# Mutating a nanobody against an ABM domain protein

Target, an ABM domain-containing protein from Ktedonobacterales: MNITKVQYTVRAEYAAQNKANIDRVVSELRALQRTDLQYSVFVQDDGKTFIHLPRFASKEAEEVFSSLESFKTFVSELQASQPEVPPQAVHLSIVASTNDMLS

Starting binder, a nanobody (VHH) of 123 residues: QVQLQESGGGLVQAGGSLRLSCTASGRTDSIQEMGWFRQAPGKDREFVAAIMLLFGLTDNAGSVKGRFTISRDNAKNTVYLQMNSLKPEDTAVYYCAAGRPRPLRTKDDADYWGQGTQVTVSS

In silico complex, binder last:
């Protein structure tokens, strides 16, 4: 099972808009009521470094996520905002989890 | 191991368009970015475009910005390079590349390479 961590740092003036766009993605995902994907987004104490941890039980779940219009909008606007540190993806292997979807 | 297979190269007149495809197979769950590099005769391999597979974020070399568009279809493990407004200086062998831990921007960032597909742009 593989996890992809995505981390980036936005400009301070874009942080509030970034949070609003992420909230729209999460709201759309919740409306789908799926149990085969999990998506958590965190911000560091600087208020502008974001960490995304999307987890998918299948390629189908990943495709549902990547096809959301709210997600496409989030990505497009993030890119246009010219982040201070551009998004970087890191591959992670699960050592252990209490969540059956992740193991 | 990841295998990359390109298609879609060929001969085209200046101002024309081509679409390249690259399909990844094997242990594809470990790759994070895919992209394209090109090598003209007598030159080193240079970055053309890359896409981060999960987010779909793209970057293009300055020389192709506005003319080339990279996209992906994750269900098919395939990336595409749409090349519009082609110029003779775009003539090169185009290589698909894939990487794991860092953005694809230099040839040293790639973990895997395709065999290349020739694009020839005539006047």
């Amino acid at each position: 099972m593989n996890i992809t961590k995505v981390q980036y740092t936005v400009r301070a003036e874009y942080a509030a808009q970034n949070k609003a766009n992420i909230d729209r993605v999460v709201s759309e995902l919740r409306a789908l009521q799926r149990t085969d994907l999990q998506y958590s987004v965190f911000v560091q104490d600087d208020g502008k470094t974001f960490i995304h941890l999307p987890r998918f039980a299948s390629k189908e779940a990943e495709e549902v996520f990547s096809s959301l219009e709210s997600f496409k909008t989030f990505v497009s606007e993030l890119q246009a905002s010219q982040p201070e540190v551009p998004p970087q993806a890191v591959h992670l292997s699960i050592v252990a989890s209490t969540n059956d979807m992740l193991s | 191991q990841v295998q990359l297979q390109e298609s879609g190269g060929g001969l085209v007149q200046a101002g024309g368009s081509l679409r390249l495809s690259c399909t990844a197979s094997g242990r594809t769950d470990s790759i994070q970015e895919m992209g394209w590099f090109r090598q003209a005769p007598g030159k080193d391999r240079e970055f053309v475009a890359a896409i981060m597979l999960l987010f779909g974020l793209t970057d293009n070399a300055g020389s192709v910005k506005g003319r080339f568009t990279i996209s992906r279809d994750n269900a098919k493990n395939t990336v595409y390079l749409q090349m519009n407004s082609l110029k003779p200086e775009d003539t090169a062998v185009y290589y698909c590349a894939a990487g794991r831990p860092r953005p694809l921007r230099t040839k040293d960032d790639a973990d895997y390479w395709g065999q290349g597909t020739q694009v020839t742009v005539s006047s």

The site spans strands and helices of the target. From the binder's CDR2 loop, Phe55 sits in a largely hydrophobic pocket of target Val6, His52, Phe71, Phe74 and Val75, flanked by binder Met52, Leu54 and Leu57. In CDR1, Gln32 meets target strand residues Thr4 and His91. Numbering is sequential along each chain and follows no antibody scheme.

All structures and binding effects here are computed, not measured. Each round mutates the working design, meaning the best so far, which changes only when a variant is kept.

## Round 1

Does the p.Asp29Gly, p.Arg100Trp variant hold onto the target as well as the starting design?

Prediction: No, it holds on less well. Binder Asp29 (CDR1) only grazes target Asn2 and His91, and Arg100 (CDR3) grazes the same histidine. The variant cannot be placed reliably, and such light contacts do not explain the loss.

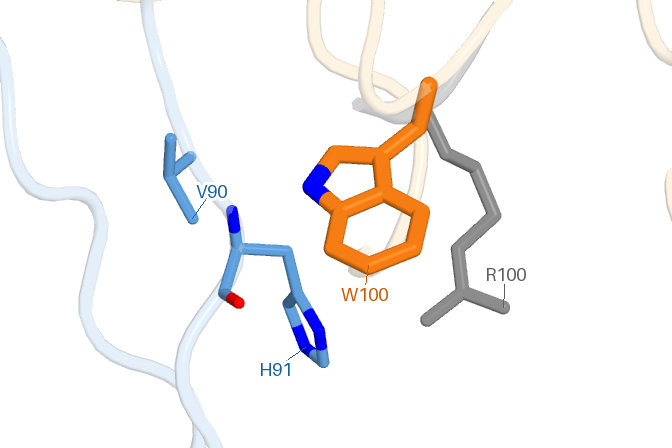
Binder p.Arg100Trp, overlaid on the earlier pose, with the old side chain gray, the new one orange, and target Val90 and His91 blue. Each close-up shows one of several predicted models, with close polar atoms joined by dashes; the text counts only contacts that most of the models share.

## Round 2

Do p.Leu54Lys and p.Leu57Asn compromise binding relative to the working design?

Prediction: Yes, severely. In CDR2, Leu54 rests against target Thr4, Pro54, Phe56 and Glu62, and binder Leu57 against target Val75, Gln79 and Pro87. The new pose is uncertain, but charged and polar replacements probably cover these partly hydrophobic surfaces poorly.

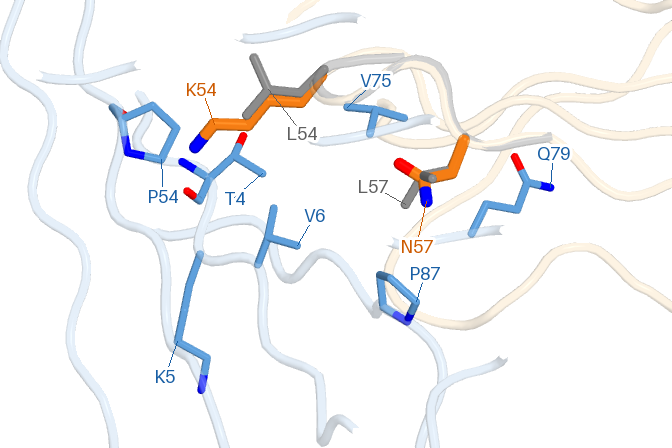
Binder p.Leu54Lys and p.Leu57Asn, overlaid on the earlier pose, near target Thr4, Pro54, Val75 and Pro87.

## Round 3

Would the nanobody bind better or worse after p.Phe55Ile and p.Arg100Ala?

Prediction: Far worse. The binder gives up its pocket ring and a faint CDR3 contact with target His91, and no dependable pose emerges. Isoleucine may be too small for the pocket, though the two effects are not separated.

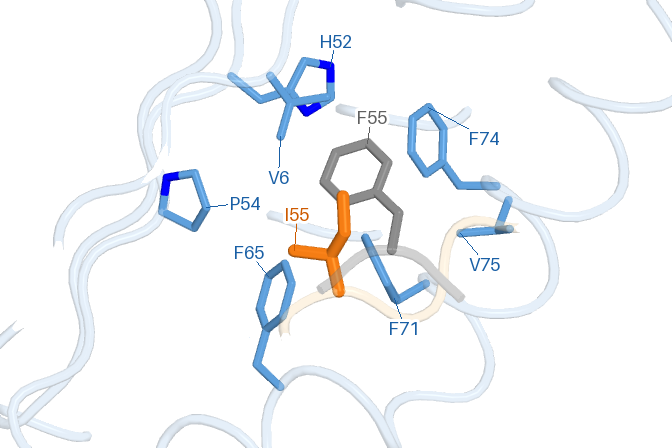
Binder p.Phe55Ile among target Val6, His52, Phe71 and Phe74.

## Round 4

Is binding lower or higher after p.Asp29Pro and p.Phe55Leu?

Prediction: Much lower. How this variant sits is unclear. Leucine is hydrophobic but cannot reproduce ring contacts with target Phe71 and Phe74, and proline may also constrain CDR1.

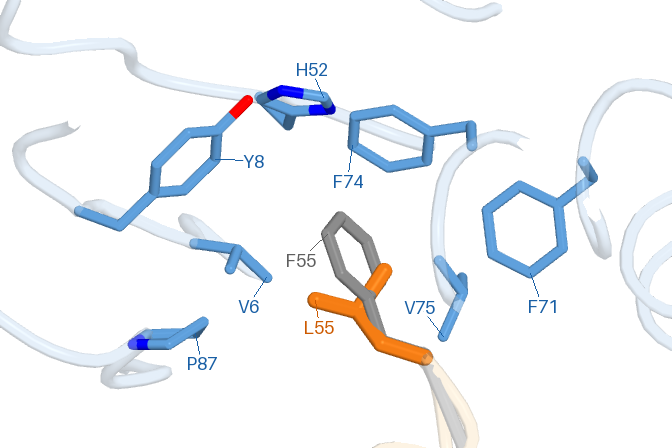
Binder p.Phe55Leu among target Val6, Tyr8, Phe71 and Phe74.

## Round 5

With p.Ser30His and p.Gly56Phe, does the binder still hold on as well?

Prediction: No, its hold weakens. Binder Ser30 (CDR1) has no lasting target contact, and Gly56 (CDR2) just brushes target Val75. A bulky ring could crowd the loop beside the pocket, but without a trustworthy pose that is conjecture.

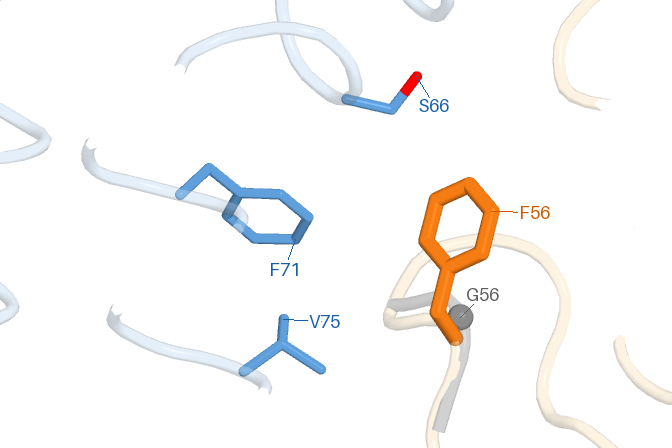
Binder p.Gly56Phe near target Ser66, Phe71 and Val75.

## Round 6

Do p.Phe55Ile and p.Arg100Lys compromise binding?

Prediction: Yes, badly. Lysine preserves the CDR3 positive charge near target His91, yet the variant finds no reliable placement, as in round 3. Their shared loss of the pocket ring is the likelier cause.

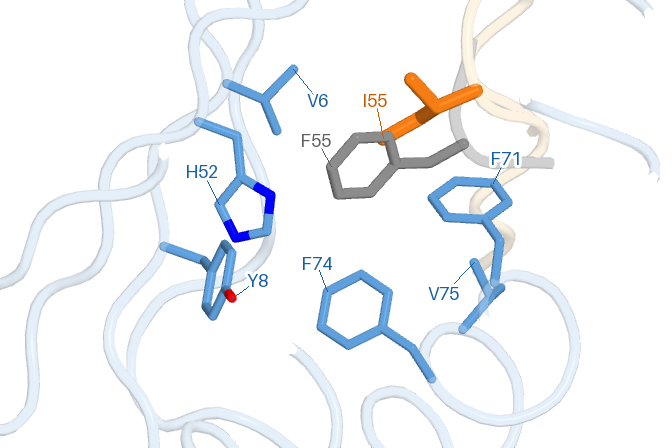
Binder p.Phe55Ile beside target Tyr8, His52, Phe71 and Phe74.

## Round 7

Would binding be better or worse after p.Gln32His and p.Phe55Tyr?

Prediction: Neither, it should be similar. Binder Tyr55 retains the pocket contacts and adds a hydrogen bond to target His52. Binder His32 only skims target Thr4, losing glutamine's hydrogen bond there and its contact with target His91. The effects may cancel or both be small, and the working design stays.

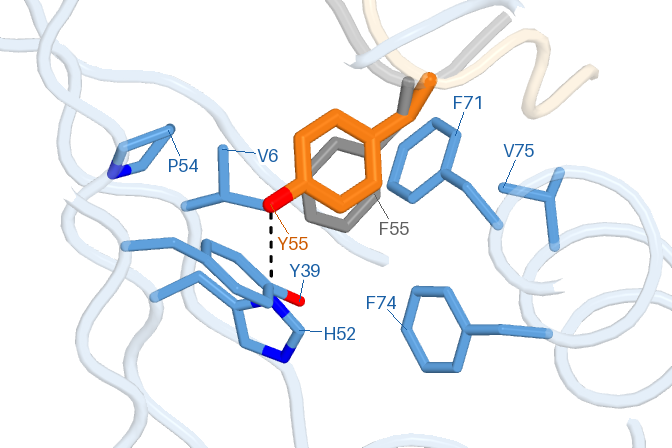
Binder p.Phe55Tyr among target Val6, His52, Phe71 and Phe74.

## Round 8

Is binding lower or higher after p.Phe55Trp and p.Leu57Tyr?

Prediction: Higher. Binder Trp55 keeps the pocket contacts and also reaches target Tyr8 and Pro87. Binder Tyr57 leaves target Val75, stays on Gln79 and Pro87, and adds Leu78, Pro83 and Pro86. The broader rings plausibly outweigh the contacts lost between binder Met52 and target Ala89, and between binder Leu54 and target Phe56. Both mutations are kept.

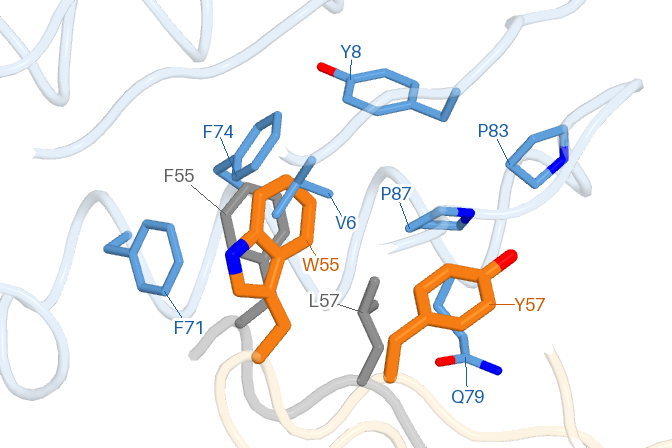
Binder p.Phe55Trp and p.Leu57Tyr with target Tyr8, Phe74, Gln79 and Pro87.

## Round 9

Does the p.Met52Ile variant hold onto the target as well as before?

Prediction: Yes, and even better. This CDR2 side chain moves from target Val6 to Pro87, while binder Tyr57 trades target Pro86 for Val75. The stiffer, branched isoleucine may firm up packing around the proline that both binder rings already touch. It joins the working design.

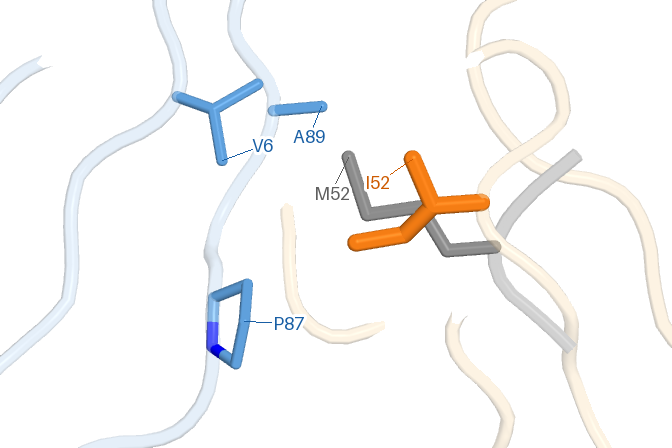
Binder p.Met52Ile near target Val6, Pro87 and Ala89.

## Round 10

Do p.Trp55Phe and p.Tyr57Ile compromise binding relative to the working design?

Prediction: Yes, they do. Binder Phe55 no longer reaches target Tyr8, Val75 or Pro87, and binder Ile57 misses target Val75 and Leu78. Binder Leu54 picks up target Pro54, apparently too little to compensate for two smaller side chains.

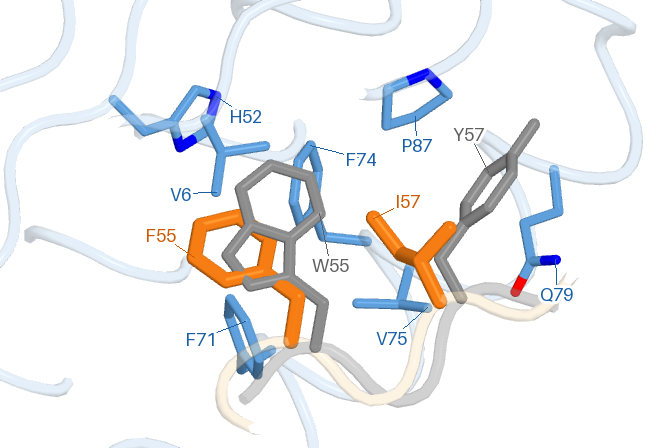
Binder p.Trp55Phe and p.Tyr57Ile with target Phe71, Val75, Gln79 and Pro87.

## Round 11

Would the nanobody bind better or worse after p.Gln32Glu and p.Pro101Asp?

Prediction: Better. In the working design, binder Gln32 lies against target Thr4, Ala89 and His91. Glutamate keeps these, adds target Val90, and hydrogen-bonds to Thr4 and His91. In CDR3, Asp101 lightly meets target Ala89, Val90 and His91, where proline has no steady contact. Either mutation could improve the fit along the strands, and both are kept.

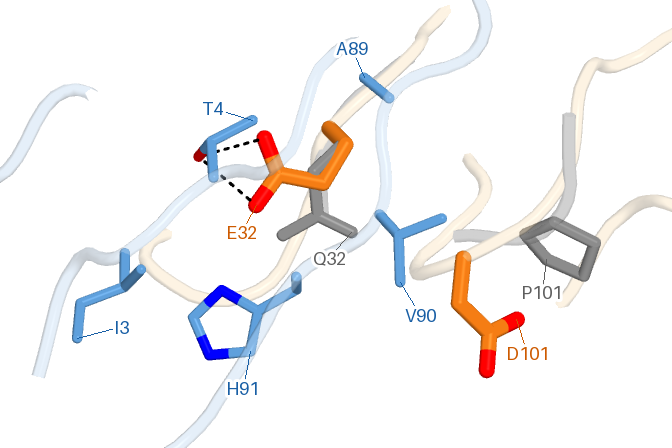
Binder p.Gln32Glu and p.Pro101Asp beside target Thr4, Ala89, Val90 and His91.

## Round 12

Is binding lower or higher after p.Glu32Phe and p.Tyr57Phe?

Prediction: Much lower. Binder Phe32 loses the hydrogen bonds and touches only target His91, while binder Phe57 trades target Gln79 for Phe74. The nanobody shifts: its Ile52 leaves target Pro87, and its Trp55 exchanges target Tyr8 and Val75 for Pro54. Either the bulk at binder position 32 or the missing tyrosine hydroxyl could be responsible.

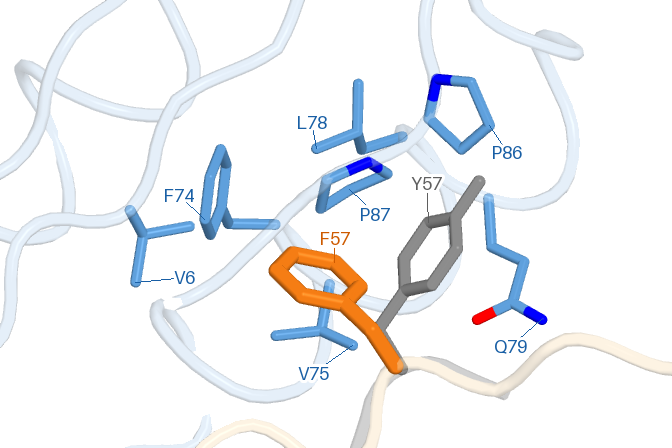
Binder p.Tyr57Phe near target Phe74, Leu78, Gln79 and Pro87.

## Round 13

With p.Ser30Arg and p.Trp55Phe, does the binder still hold on as well?

Prediction: Yes, about as well. Binder Arg30 leans on target His91, as serine now does. Binder Phe55 loses target Tyr8 and Pro87 but keeps the pocket's core, and binder framework Asn77 gains a hydrogen bond to target Lys59. Phenylalanine seems adequate here, unless the other changes mask a cost. Neither mutation is kept.

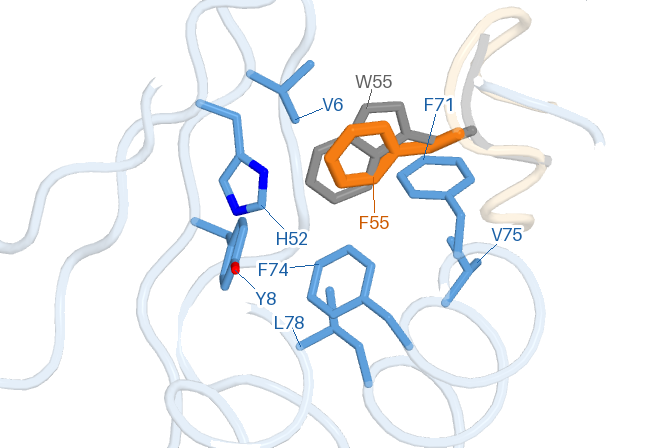
Binder p.Trp55Phe among target Val6, Tyr8, Phe71 and Phe74.

## Round 14

Does p.Glu32Ile compromise binding relative to the working design?

Prediction: No, it roughly matches it. Binder Ile32 rests on target Ala89 and Val90 without the hydrogen bonds to Thr4 and His91. Hydrophobic contact can apparently substitute for those bonds, perhaps because isoleucine costs less to remove from water. The working design retains Glu32.

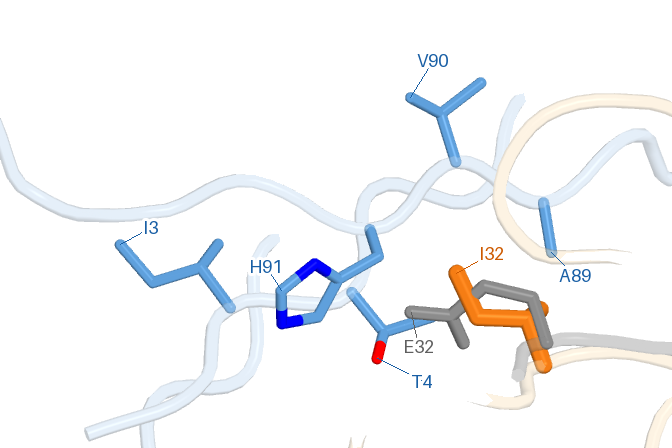
Binder p.Glu32Ile beside target Thr4, Ala89, Val90 and His91.

## Round 15

Would binding be better or worse after p.Glu32Lys and p.Tyr57Phe?

Prediction: Far worse. Binder Lys32 reverses the charge, loses the hydrogen bonds and meets only target His91. Binder Phe57 keeps tyrosine's partners and adds target Phe74, yet the pose moves, disturbing binder Ile52 and Trp55 as in round 12. The missing hydroxyl is a shared suspect, but both rounds also replace binder Glu32.

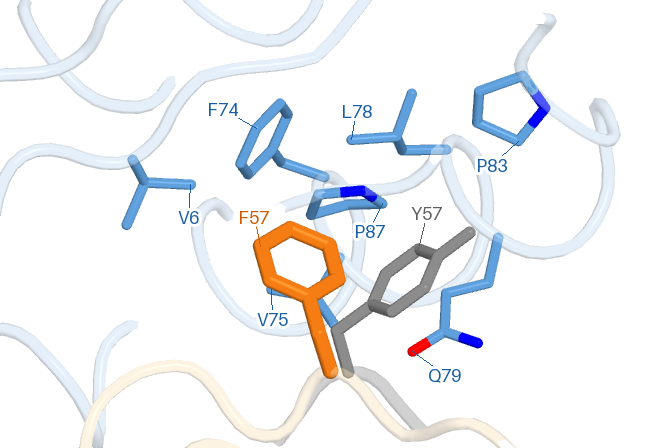
Binder p.Tyr57Phe with target Phe74, Val75, Gln79 and Pro87.

## Round 16

Is binding lower or higher after p.Tyr57Val?

Prediction: Lower. Binder Val57 keeps target Gln79 and Pro87 but loses Val75 and Leu78. Valine seems too short to span this patch between helix and loop, and a new hydrogen bond from binder Asn77 to target Lys59 does not make up the difference.

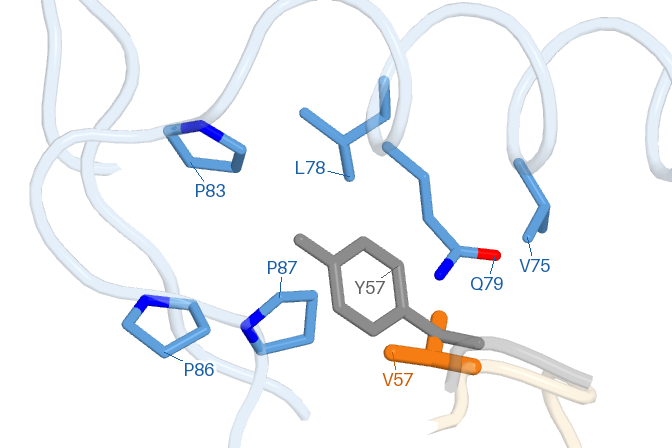
Binder p.Tyr57Val near target Val75, Leu78, Gln79 and Pro87.

## Round 17

Does the p.Asp29Met, p.Tyr57Met variant hold on as well as the working design?

Prediction: No, it holds on less well. Binder Met29 settles more fully on target Asn2, binder Met57 keeps all of tyrosine's partners, and binder Asn77 hydrogen-bonds to target Lys59. These contacts leave the loss unexplained, though a flexible chain may serve less well than a rigid ring.

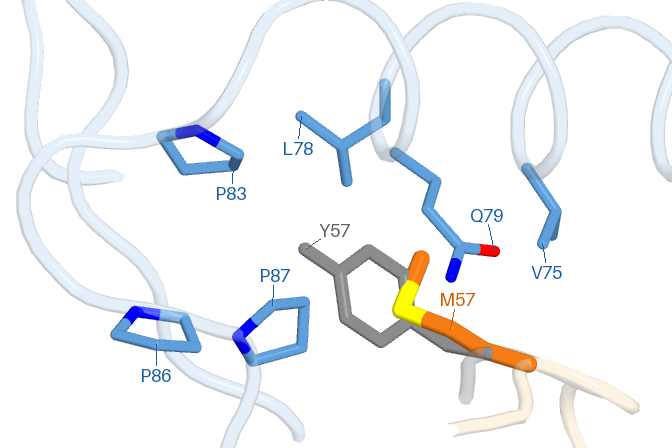
Binder p.Tyr57Met near target Val75, Leu78, Gln79 and Pro87.

## Round 18

Do p.Glu32Gly and p.Ile52Val compromise binding?

Prediction: Yes, they weaken it. Binder Gly32 gives up glutamate's hydrogen bonds and packing, scarcely reaching target Ala89. Binder Val52 moves from target Pro87 to Ala89. Shortening both residues probably leaves the strands less well covered.

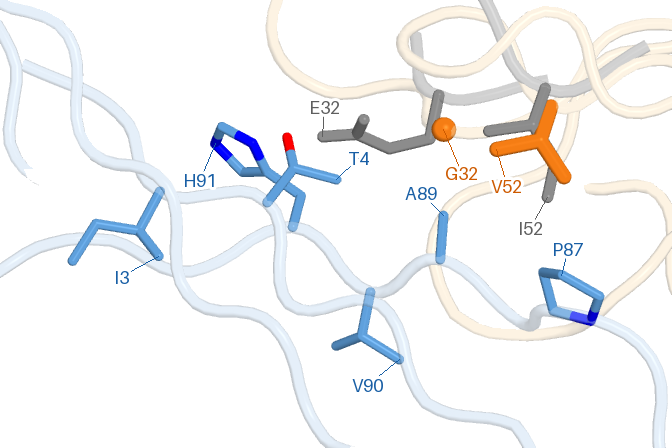
Binder p.Glu32Gly and p.Ile52Val with target Thr4, Pro87, Ala89 and His91.

## Round 19

Would the nanobody bind better or worse after p.Trp55His?

Prediction: Far worse. Of tryptophan's partners, binder His55 retains only target Phe71 and Val75. Binder Tyr57 also loses target Val75, although binder Leu54 gains target Pro54. Histidine is aromatic, but probably too small and polar for this pocket.

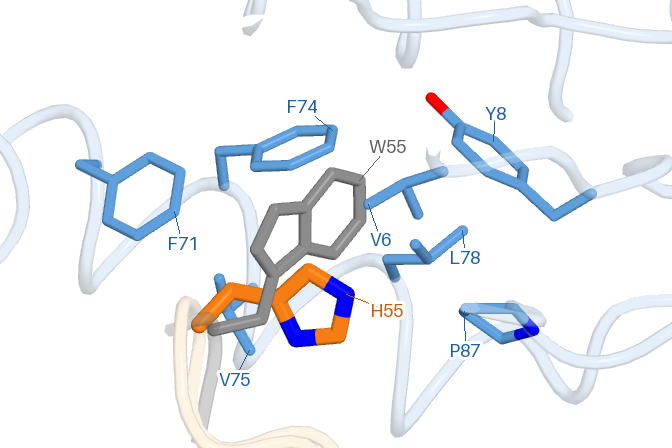
Binder p.Trp55His among target Val6, Tyr8, Phe71 and Val75.

## Which design comes out on top?

The working design from round 11 is predicted to bind far better than the start, and its interface is modelled with confidence. It carries p.Gln32Glu, p.Met52Ile, p.Phe55Trp, p.Leu57Tyr and p.Pro101Asp.

Final sequence: QVQLQESGGGLVQAGGSLRLSCTASGRTDSIEEMGWFRQAPGKDREFVAAIILLWGYTDNAGSVKGRFTISRDNAKNTVYLQMNSLKPEDTAVYYCAAGRDRPLRTKDDADYWGQGTQVTVSS

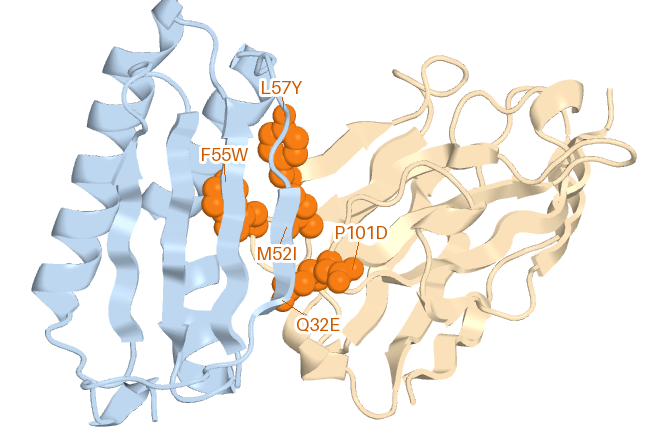
The whole final complex, with the target pale blue, the binder pale orange and side chains that differ from the start as orange spheres.

## What does this target want from a binder?

The predictions favor a hydrophobic CDR2 with a large aromatic residue at position 55, filling the pocket around target Val6, Phe71 and Phe74. Tryptophan reaches furthest, while phenylalanine and tyrosine appear workable in paired mutations. They also favor tyrosine at binder position 57, spanning target Val75, Leu78, Gln79 and Pro87, and isoleucine over methionine at binder position 52.

Along the target's strands, binder position 32 does about equally well with hydrogen-bonding glutamate or hydrophobic isoleucine. Binder Ser30, Leu54 and Pro103 add packing, and the backbones of binder Thr58 and Arg100 hydrogen-bond to target Gln79 and His91, respectively.

The clearest things to avoid in the binder are histidine at 55 and valine at 57, each predicted to weaken binding alone. Paired mutations, where the cause is less certain, also argue against isoleucine or leucine at 55, lysine at 54, other replacements for Tyr57, and phenylalanine, lysine or glycine at 32.